# Minibinder substitutions against a Priestia CYTH domain-containing protein

The binder covers a patch of strands, helices and loops on a CYTH domain-containing protein from Priestia, where leucines and isoleucines lie among polar and charged residues. All structures and binding effects described here come from computational prediction, not from experiments.

Target sequence: MPLEEIERVFVVNALPEDLVPFEKKMVYQNYLISTDEKETRIRKQVEEGKEDKCDITIKEGSGLTRKVVKDKINEKTYLELEQSIPEKYEPIIKFRQFFALGNSQVMIDDFVNTKEPLLLAEVEFDTKEEAAEFVPPLWFGKEVTYDENFKNKNLWKKLNRDLTFNK

Starting binder, 67 residues: MIEFVAPKSKKDGIDKLKDLGYDVEYFEDDEDDYIEVSVIDVSDDEIESAIKLIFKFFFGNYSKLLR

Computed backbone of the complex, before any changes:
């Protein structure tokens, strides 16, 4: 059964100096199939001292809520799917840090290989009511939840900007 | 519409989709090692089946998520 993801996204200019993450990962993402309504993503997560974790994820929808189907895959499957992406394509590479903010978990993604520096805060919620009630801390910048230019799929397309889809 | 990018070595998958009755357009450039593929006018009832076939023909036999 698909899981519903309820998420608000913000640009961040700088992390407060006294903020300490409880988890950190390097994240690699590539995209396979898209429709008007769906995207398919493969992802590898690298955490120091642990085995790499891979998944394939289908997301449907846009904005605040998306339907998500995720399956864990082994590294062999990940590599086989990655080989089906043209060699000149680069993955989105981001350093993800996890923070506790009140009752919420916040992920700060530092995009390592985008042309311009980009930090995004992603906040996941259990309900739409909690999402609506969330007051971002002052160090969060502009909310981009509904800005398609900040979706990871579209950042991936921009990174690989000579794709013939855009010619 | 369903869109994806695949290596040129998987081009026979386009013929397989066409043989099954799908309306497929694609673009390739002599300088690039890939093809851009669009499967057009796929009805809502057929979307999931088409995605499974595309995985089979272009991305290996991984179809577990789509069941």

Each variant is made from, and compared with, the current lead, initially the starting binder. All substitutions are in the binder.

## Glu3Pro + Glu36Leu

Glu3 sits in strand 1 and Glu36 in strand 3. The starting binder cannot be placed reliably on the target, so its residues have no assignable contacts. The predicted annotation for this pair is affinity-reducing. Placement stays uncertain, but proline lacks a backbone NH and may disrupt strand pairing.

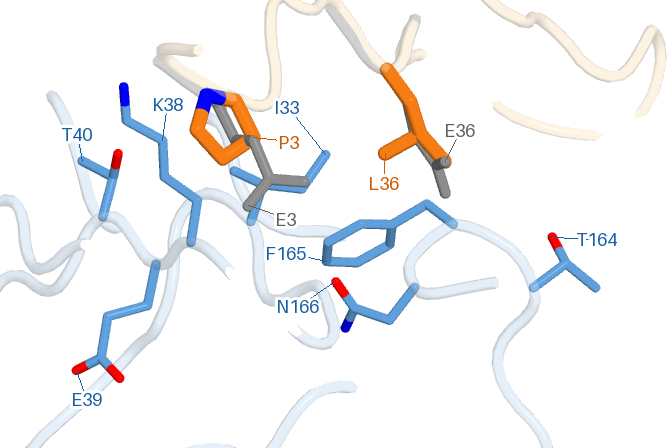
Glu3Pro + Glu36Leu (old side chains gray, new orange), with the old binder laid onto the new pose, near target Ile33, Lys38, Glu39, Thr40 and Phe165 (blue). Only one of the repeated predictions is pictured each time, with dashes for its possible hydrogen bonds; some don't hold up in repeat predictions, and the text doesn't count them.

## Tyr34Gln + Ile54Tyr

Strand 3 loses an aromatic ring and helix 2 gains one. After these substitutions, the predicted affinity is lower. No dependable binding geometry emerges to show which is responsible.

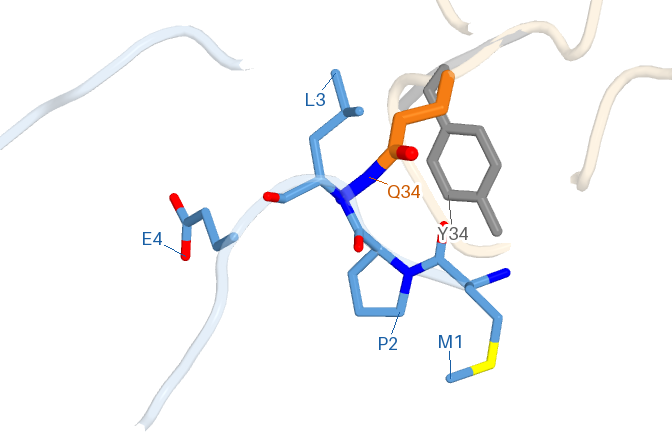
Tyr34Gln near target Met1, Pro2, Leu3 and Glu4, with the old binder overlaid on the new pose.

## Asp33His + Glu36Asp

In strand 3, one acid becomes histidine and another is shortened. The binder bearing both is expected to stick worse than the current lead. Its position is unresolved, leaving the loss unexplained.

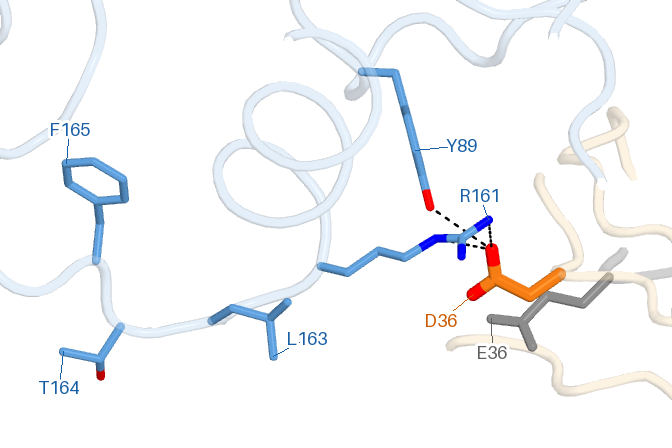
Glu36Asp beside target Tyr89, Arg161, Leu163, Thr164 and Phe165.

## Lys64Asp + Leu65Phe

This variant reverses a charge and enlarges a hydrophobic side chain in the C-terminal loop. The computed annotation is roughly affinity-neutral. Docking remains uncertain, and neither substitution is kept.

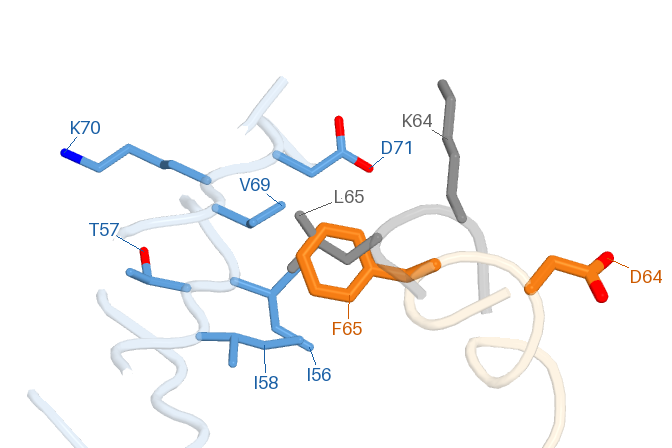
Lys64Asp + Leu65Phe beside target Ile56, Ile58, Val69, Lys70 and Asp71.

## Asp33Phe + Phe58Gln + Tyr62Gln

Strand 3 gains a ring, while glutamine replaces aromatics in helix 2 and the following loop. Afterwards, the modelled affinity is lower. There are no trustworthy contacts, though removing Phe58 could loosen the binder's own packing.

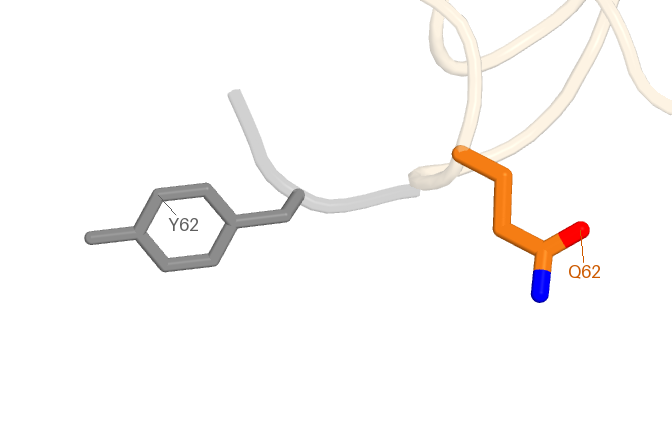
Tyr62Gln, with the old binder overlaid on the new pose and no target residue close enough to draw.

## Ile2Tyr

A branched aliphatic residue in strand 1 becomes a larger aromatic one. The binder bearing Ile2Tyr is predicted to hold the target less well than the current lead. The ring may fit poorly, but the complex is too uncertain to tell.

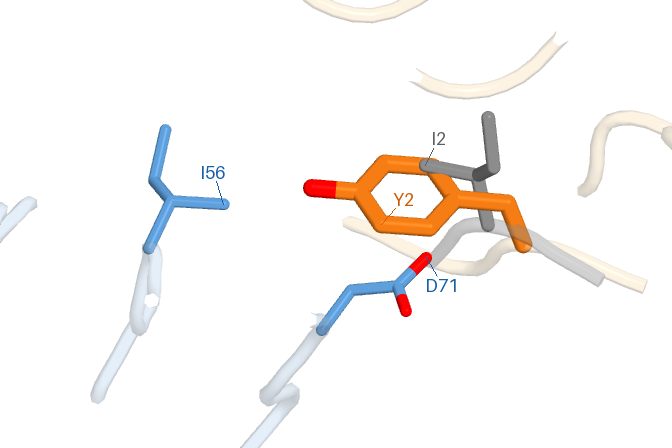
Ile2Tyr near target Ile56 and Asp71, with the old binder overlaid on the new pose.

## Glu3Asp + Glu36Pro + Phe55Leu

Side chains shrink in strand 1 and helix 2, and proline enters strand 3. The predicted annotation for the set is affinity-reducing. No clear arrangement appears; strand distortion by proline is one possible cause.

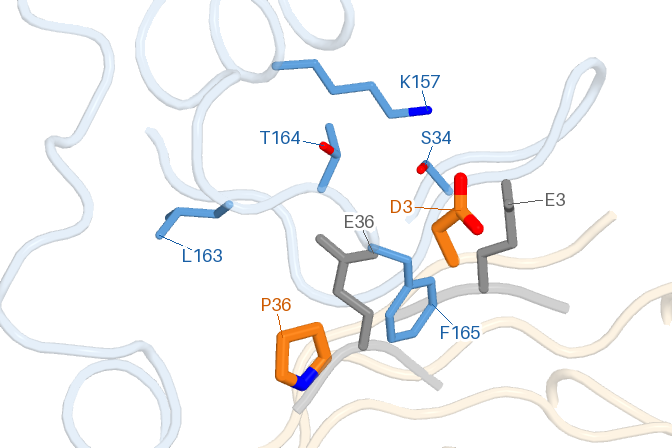
Glu3Asp + Glu36Pro with target Ser34, Lys157, Leu163, Thr164 and Phe165.

## Phe4Tyr

This substitution adds a hydroxyl to a ring in strand 1. After Phe4Tyr, the computed affinity is about the same. The binder still lacks a settled position, and the change is dropped.

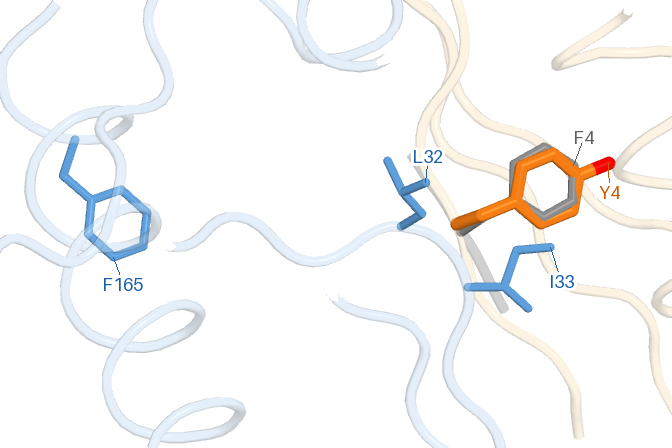
Phe4Tyr beside target Leu32, Ile33 and Phe165.

## Glu36Asp + Leu65Ile

These conservative substitutions shorten a strand 3 acid and move a branch point in the C-terminal loop. The binder bearing them is expected to stick about as well as the current lead. Its placement is still doubtful, and neither is retained.

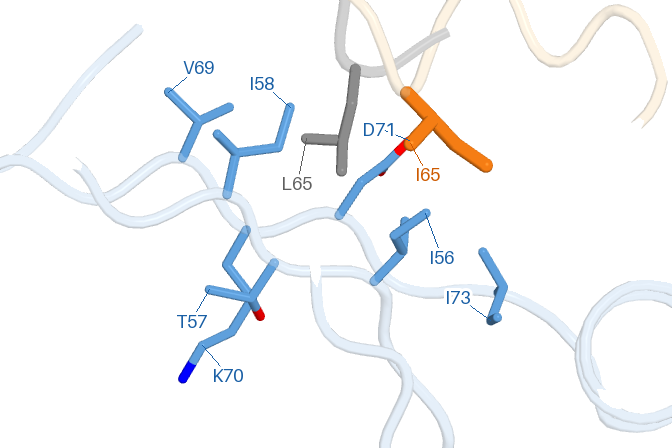
Leu65Ile among target Ile56, Ile58, Val69, Asp71 and Ile73.

## Val5Pro + Tyr62His

Proline enters strand 1, and a smaller ring enters the C-terminal loop. The modelled annotation is affinity-reducing. Contacts cannot be assigned, but trading strand-friendly valine for proline may distort the backbone.

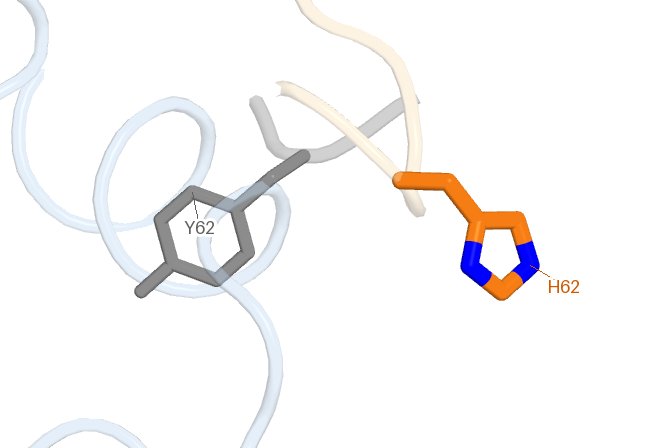
Tyr62His, with the old binder overlaid on the new pose and no target residue within drawing range.

## Glu3Asp + Glu48Arg

The strand 1 acid is shortened and the charge at position 48 is reversed. After both changes, the predicted affinity is lower. No credible interface explains why, and the starting binder remains the current lead.

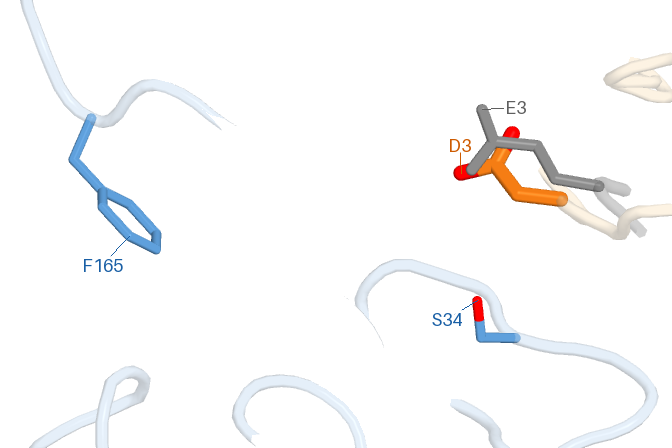
Glu3Asp beside target Ser34 and Phe165.

## Pro7Asn

Pro7 lies in strand 1, with no assignable target partner. The binder bearing Pro7Asn is predicted to stick better than the current lead and replaces it.

The complex now has a well-defined arrangement, in which Asn7 hydrogen-bonds to the backbone of target Gln83 and Ser84. These residues end a helix, where carbonyl groups often lack partners. Asparagine can donate hydrogen bonds and proline cannot, which plausibly helps anchor the strand.

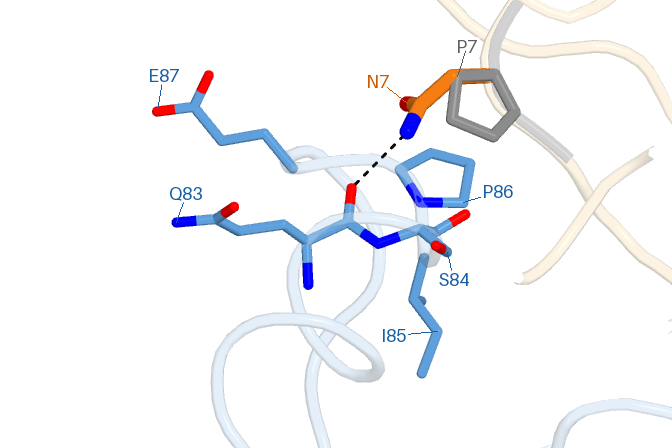
Pro7Asn with target Gln83, Ser84, Ile85, Pro86 and Glu87.

## Asn61Asp + Tyr62His

In the C-terminal loop, Asn61 makes no persistent target contact, while Tyr62 rests against target Ile56, Ile73 and Thr77 and hydrogen-bonds to Asp71. The predicted annotation for the pair is affinity-enhancing, and both are carried forward.

Asp61 also lacks a steady partner. His62 lies against target Leu81, and binder Leu65 exchanges target Ile58 for Ile73. The smaller ring may let the loop settle differently on this hydrophobic patch, although neither substitution is isolated. The earlier loss with Tyr62His may reflect the accompanying Val5Pro or the absence of Asn7.

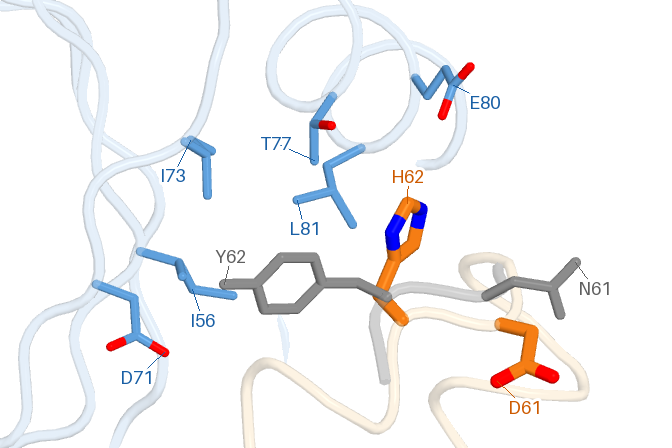
Asn61Asp + Tyr62His with target Ile56, Asp71, Ile73, Thr77, Glu80 and Leu81.

## Val5Ile + Asn7Pro + Ile51Val

In strand 1, Val5 touches target Pro86 and Tyr89, and Asn7 bonds to the backbone of target Gln83 and Ser84. Ile51, in helix 2, meets target Ile33. After these substitutions, the predicted affinity is far lower, so the current lead stands.

The binder no longer docks reliably. Losing the Asn7 hydrogen bonds is the likeliest cause, given the result of Pro7Asn alone, but the aliphatic changes may contribute.

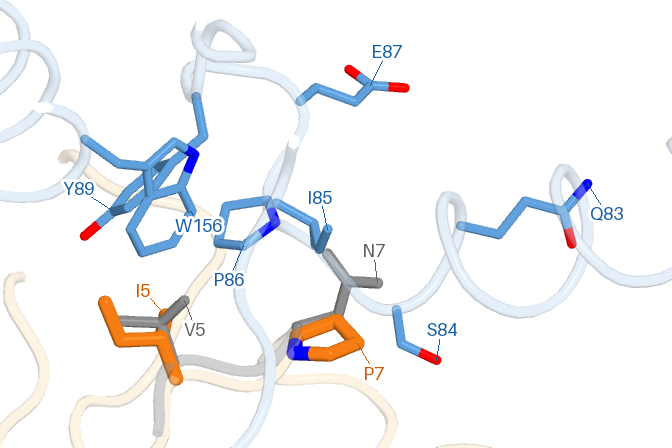
Val5Ile + Asn7Pro near target Gln83, Ser84, Pro86, Tyr89 and Trp156.

## Tyr34Phe

Tyr34, in strand 3, leans on target Pro86 and Tyr89. The binder bearing Tyr34Phe is expected to stick better than the current lead, and the substitution is kept.

Phe34 retains the same partners, suggesting that the ring matters and the hydroxyl is dispensable. Binder Asp33 also no longer lies close to target Glu87, so reduced repulsion between acids may explain part of the gain.

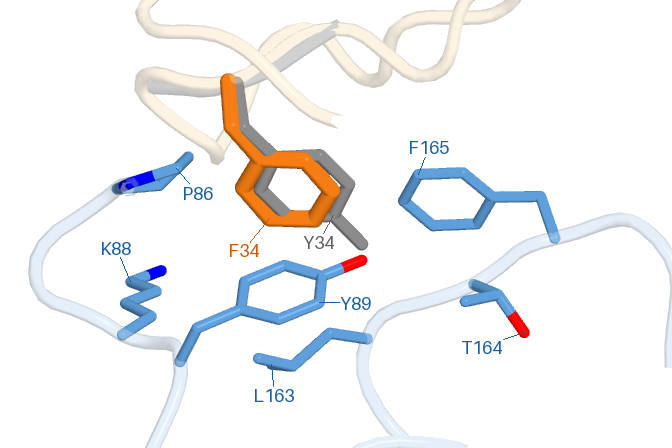
Tyr34Phe beside target Pro86, Lys88, Tyr89, Leu163, Thr164 and Phe165.

## Asp32Asn + Ile51Glu + Phe55Leu

Loop residue Asp32 forms a salt bridge with target Lys88. In helix 2, Ile51 touches target Ile33, and Phe55 spans target Leu32, Ile33, Ile56 and Leu81. The computed annotation for the set is affinity-enhancing, and this variant becomes the current lead.

Asn32 still touches target Lys88, without the charge pairing. Glu51 keeps the contact with target Ile33 and adds a salt bridge to Lys38. Leu55 reaches only target Ile33, which binder Phe59 stops touching. Glutamate may suit position 51 because its methylenes can cover a hydrophobic residue while its tip reaches a lysine. That could offset the lost contacts, but the individual contributions are unknown.

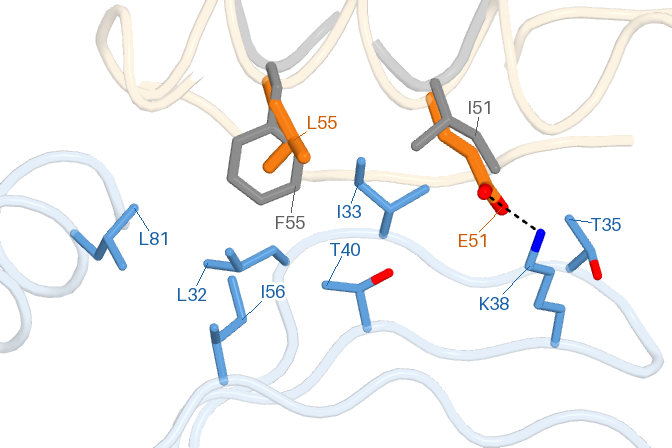
Ile51Glu + Phe55Leu with target Leu32, Ile33, Lys38, Ile56 and Leu81.

## Glu3Thr + His62Tyr

Glu3 joins strand 1 to target Ser34 through a backbone-to-backbone hydrogen bond and forms a salt bridge with target Lys157. Loop residue His62 now contacts target Glu80 and Leu81. After this pair, the modelled affinity is far lower, and both are discarded.

Thr3 preserves the backbone bond but, being short and neutral, loses the salt bridge. Tyr62 touches target Thr77 and Leu81 and hydrogen-bonds to Glu80. The missing charge pair is a plausible cause, yet tyrosine may also suit the loop less well, since its earlier replacement was part of a gain.

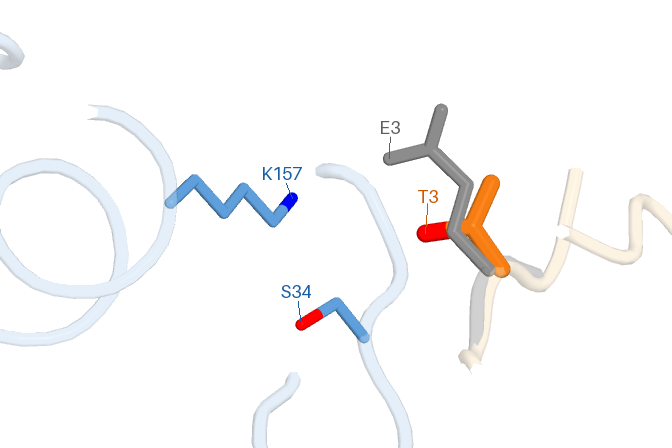
Glu3Thr beside target Ser34 and Lys157.

## Lys8Leu + Phe27Tyr + Phe57Tyr

Lys8 is in a loop, Phe27 in strand 2 and Phe57 in helix 2, and none consistently touches the target. The binder bearing these substitutions is predicted to stick better than the current lead, and all are kept.

The new residues likewise lack lasting target contacts, although binder Phe34 now also reaches target Lys88. An indirect effect on the fold is possible, but the contacts offer no clear explanation.

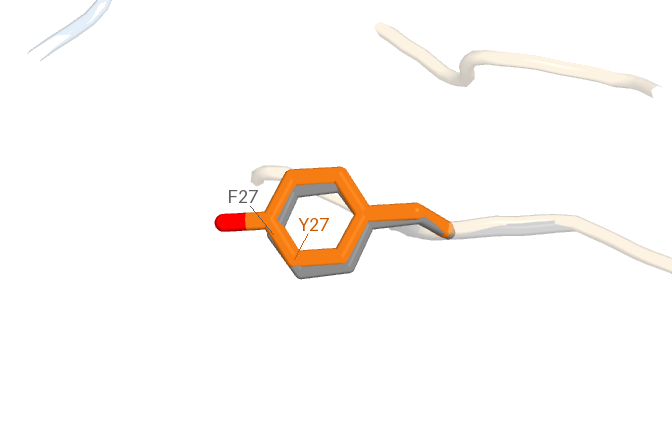
Phe27Tyr, with no target residue near enough to draw.

## The resulting design

The last variant is the best overall, with a confidently modelled interface and far better predicted binding than the start. It carries Pro7Asn + Lys8Leu + Phe27Tyr + Asp32Asn + Tyr34Phe + Ile51Glu + Phe55Leu + Phe57Tyr + Asn61Asp + Tyr62His.

Final sequence: MIEFVANLSKKDGIDKLKDLGYDVEYYEDDENDFIEVSVIDVSDDEIESAEKLILKYFFGDHSKLLR

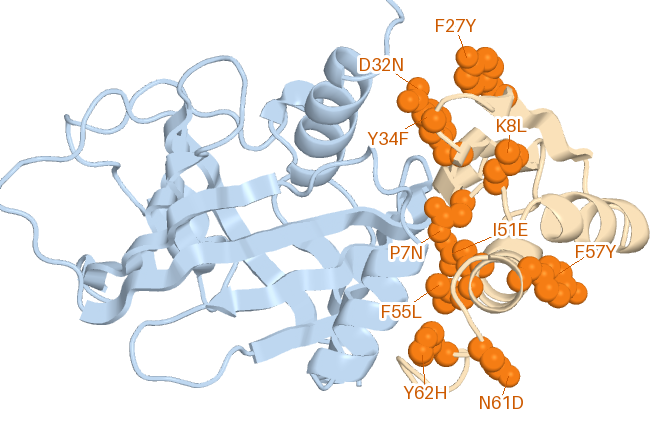
The whole final complex, with the target pale blue, the binder pale orange and side chains that differ from the start as orange spheres.

## What the target wants from a binder

The predictions favor a first strand held by polar contacts at both ends. Asn7, supported by a single substitution, bonds to the target backbone at Gln83, while Glu3 pairs with target Ser34 and Lys157. Alongside them, hydrophobic Ile2 meets target Thr35, Phe4 meets target Ile33, and Val5 meets target Pro86 and Tyr89.

Against that target loop, phenylalanine is preferred to tyrosine at binder position 34, with Asn32 touching target Lys88 and Glu36 hydrogen-bonding to target Tyr89. In helix 2, the favored design covers target Ile33 with aliphatic Ile54 and Leu55 and with Glu51, whose acid reaches target Lys38.

The C-terminal loop supplies rings and leucines for a largely hydrophobic surface. Phe59 lies on target Leu32 and Ser84, His62 on target Leu81, and Leu65 and Leu66 across target Ile56, Ile58, Val69 and Ile73.

The predictions argue against proline at binder position 7. With less certainty, because these changes come only in combinations, they also disfavor proline at strand positions 3, 5 and 36, shortening or neutralizing Glu3, and restoring tyrosine at position 62.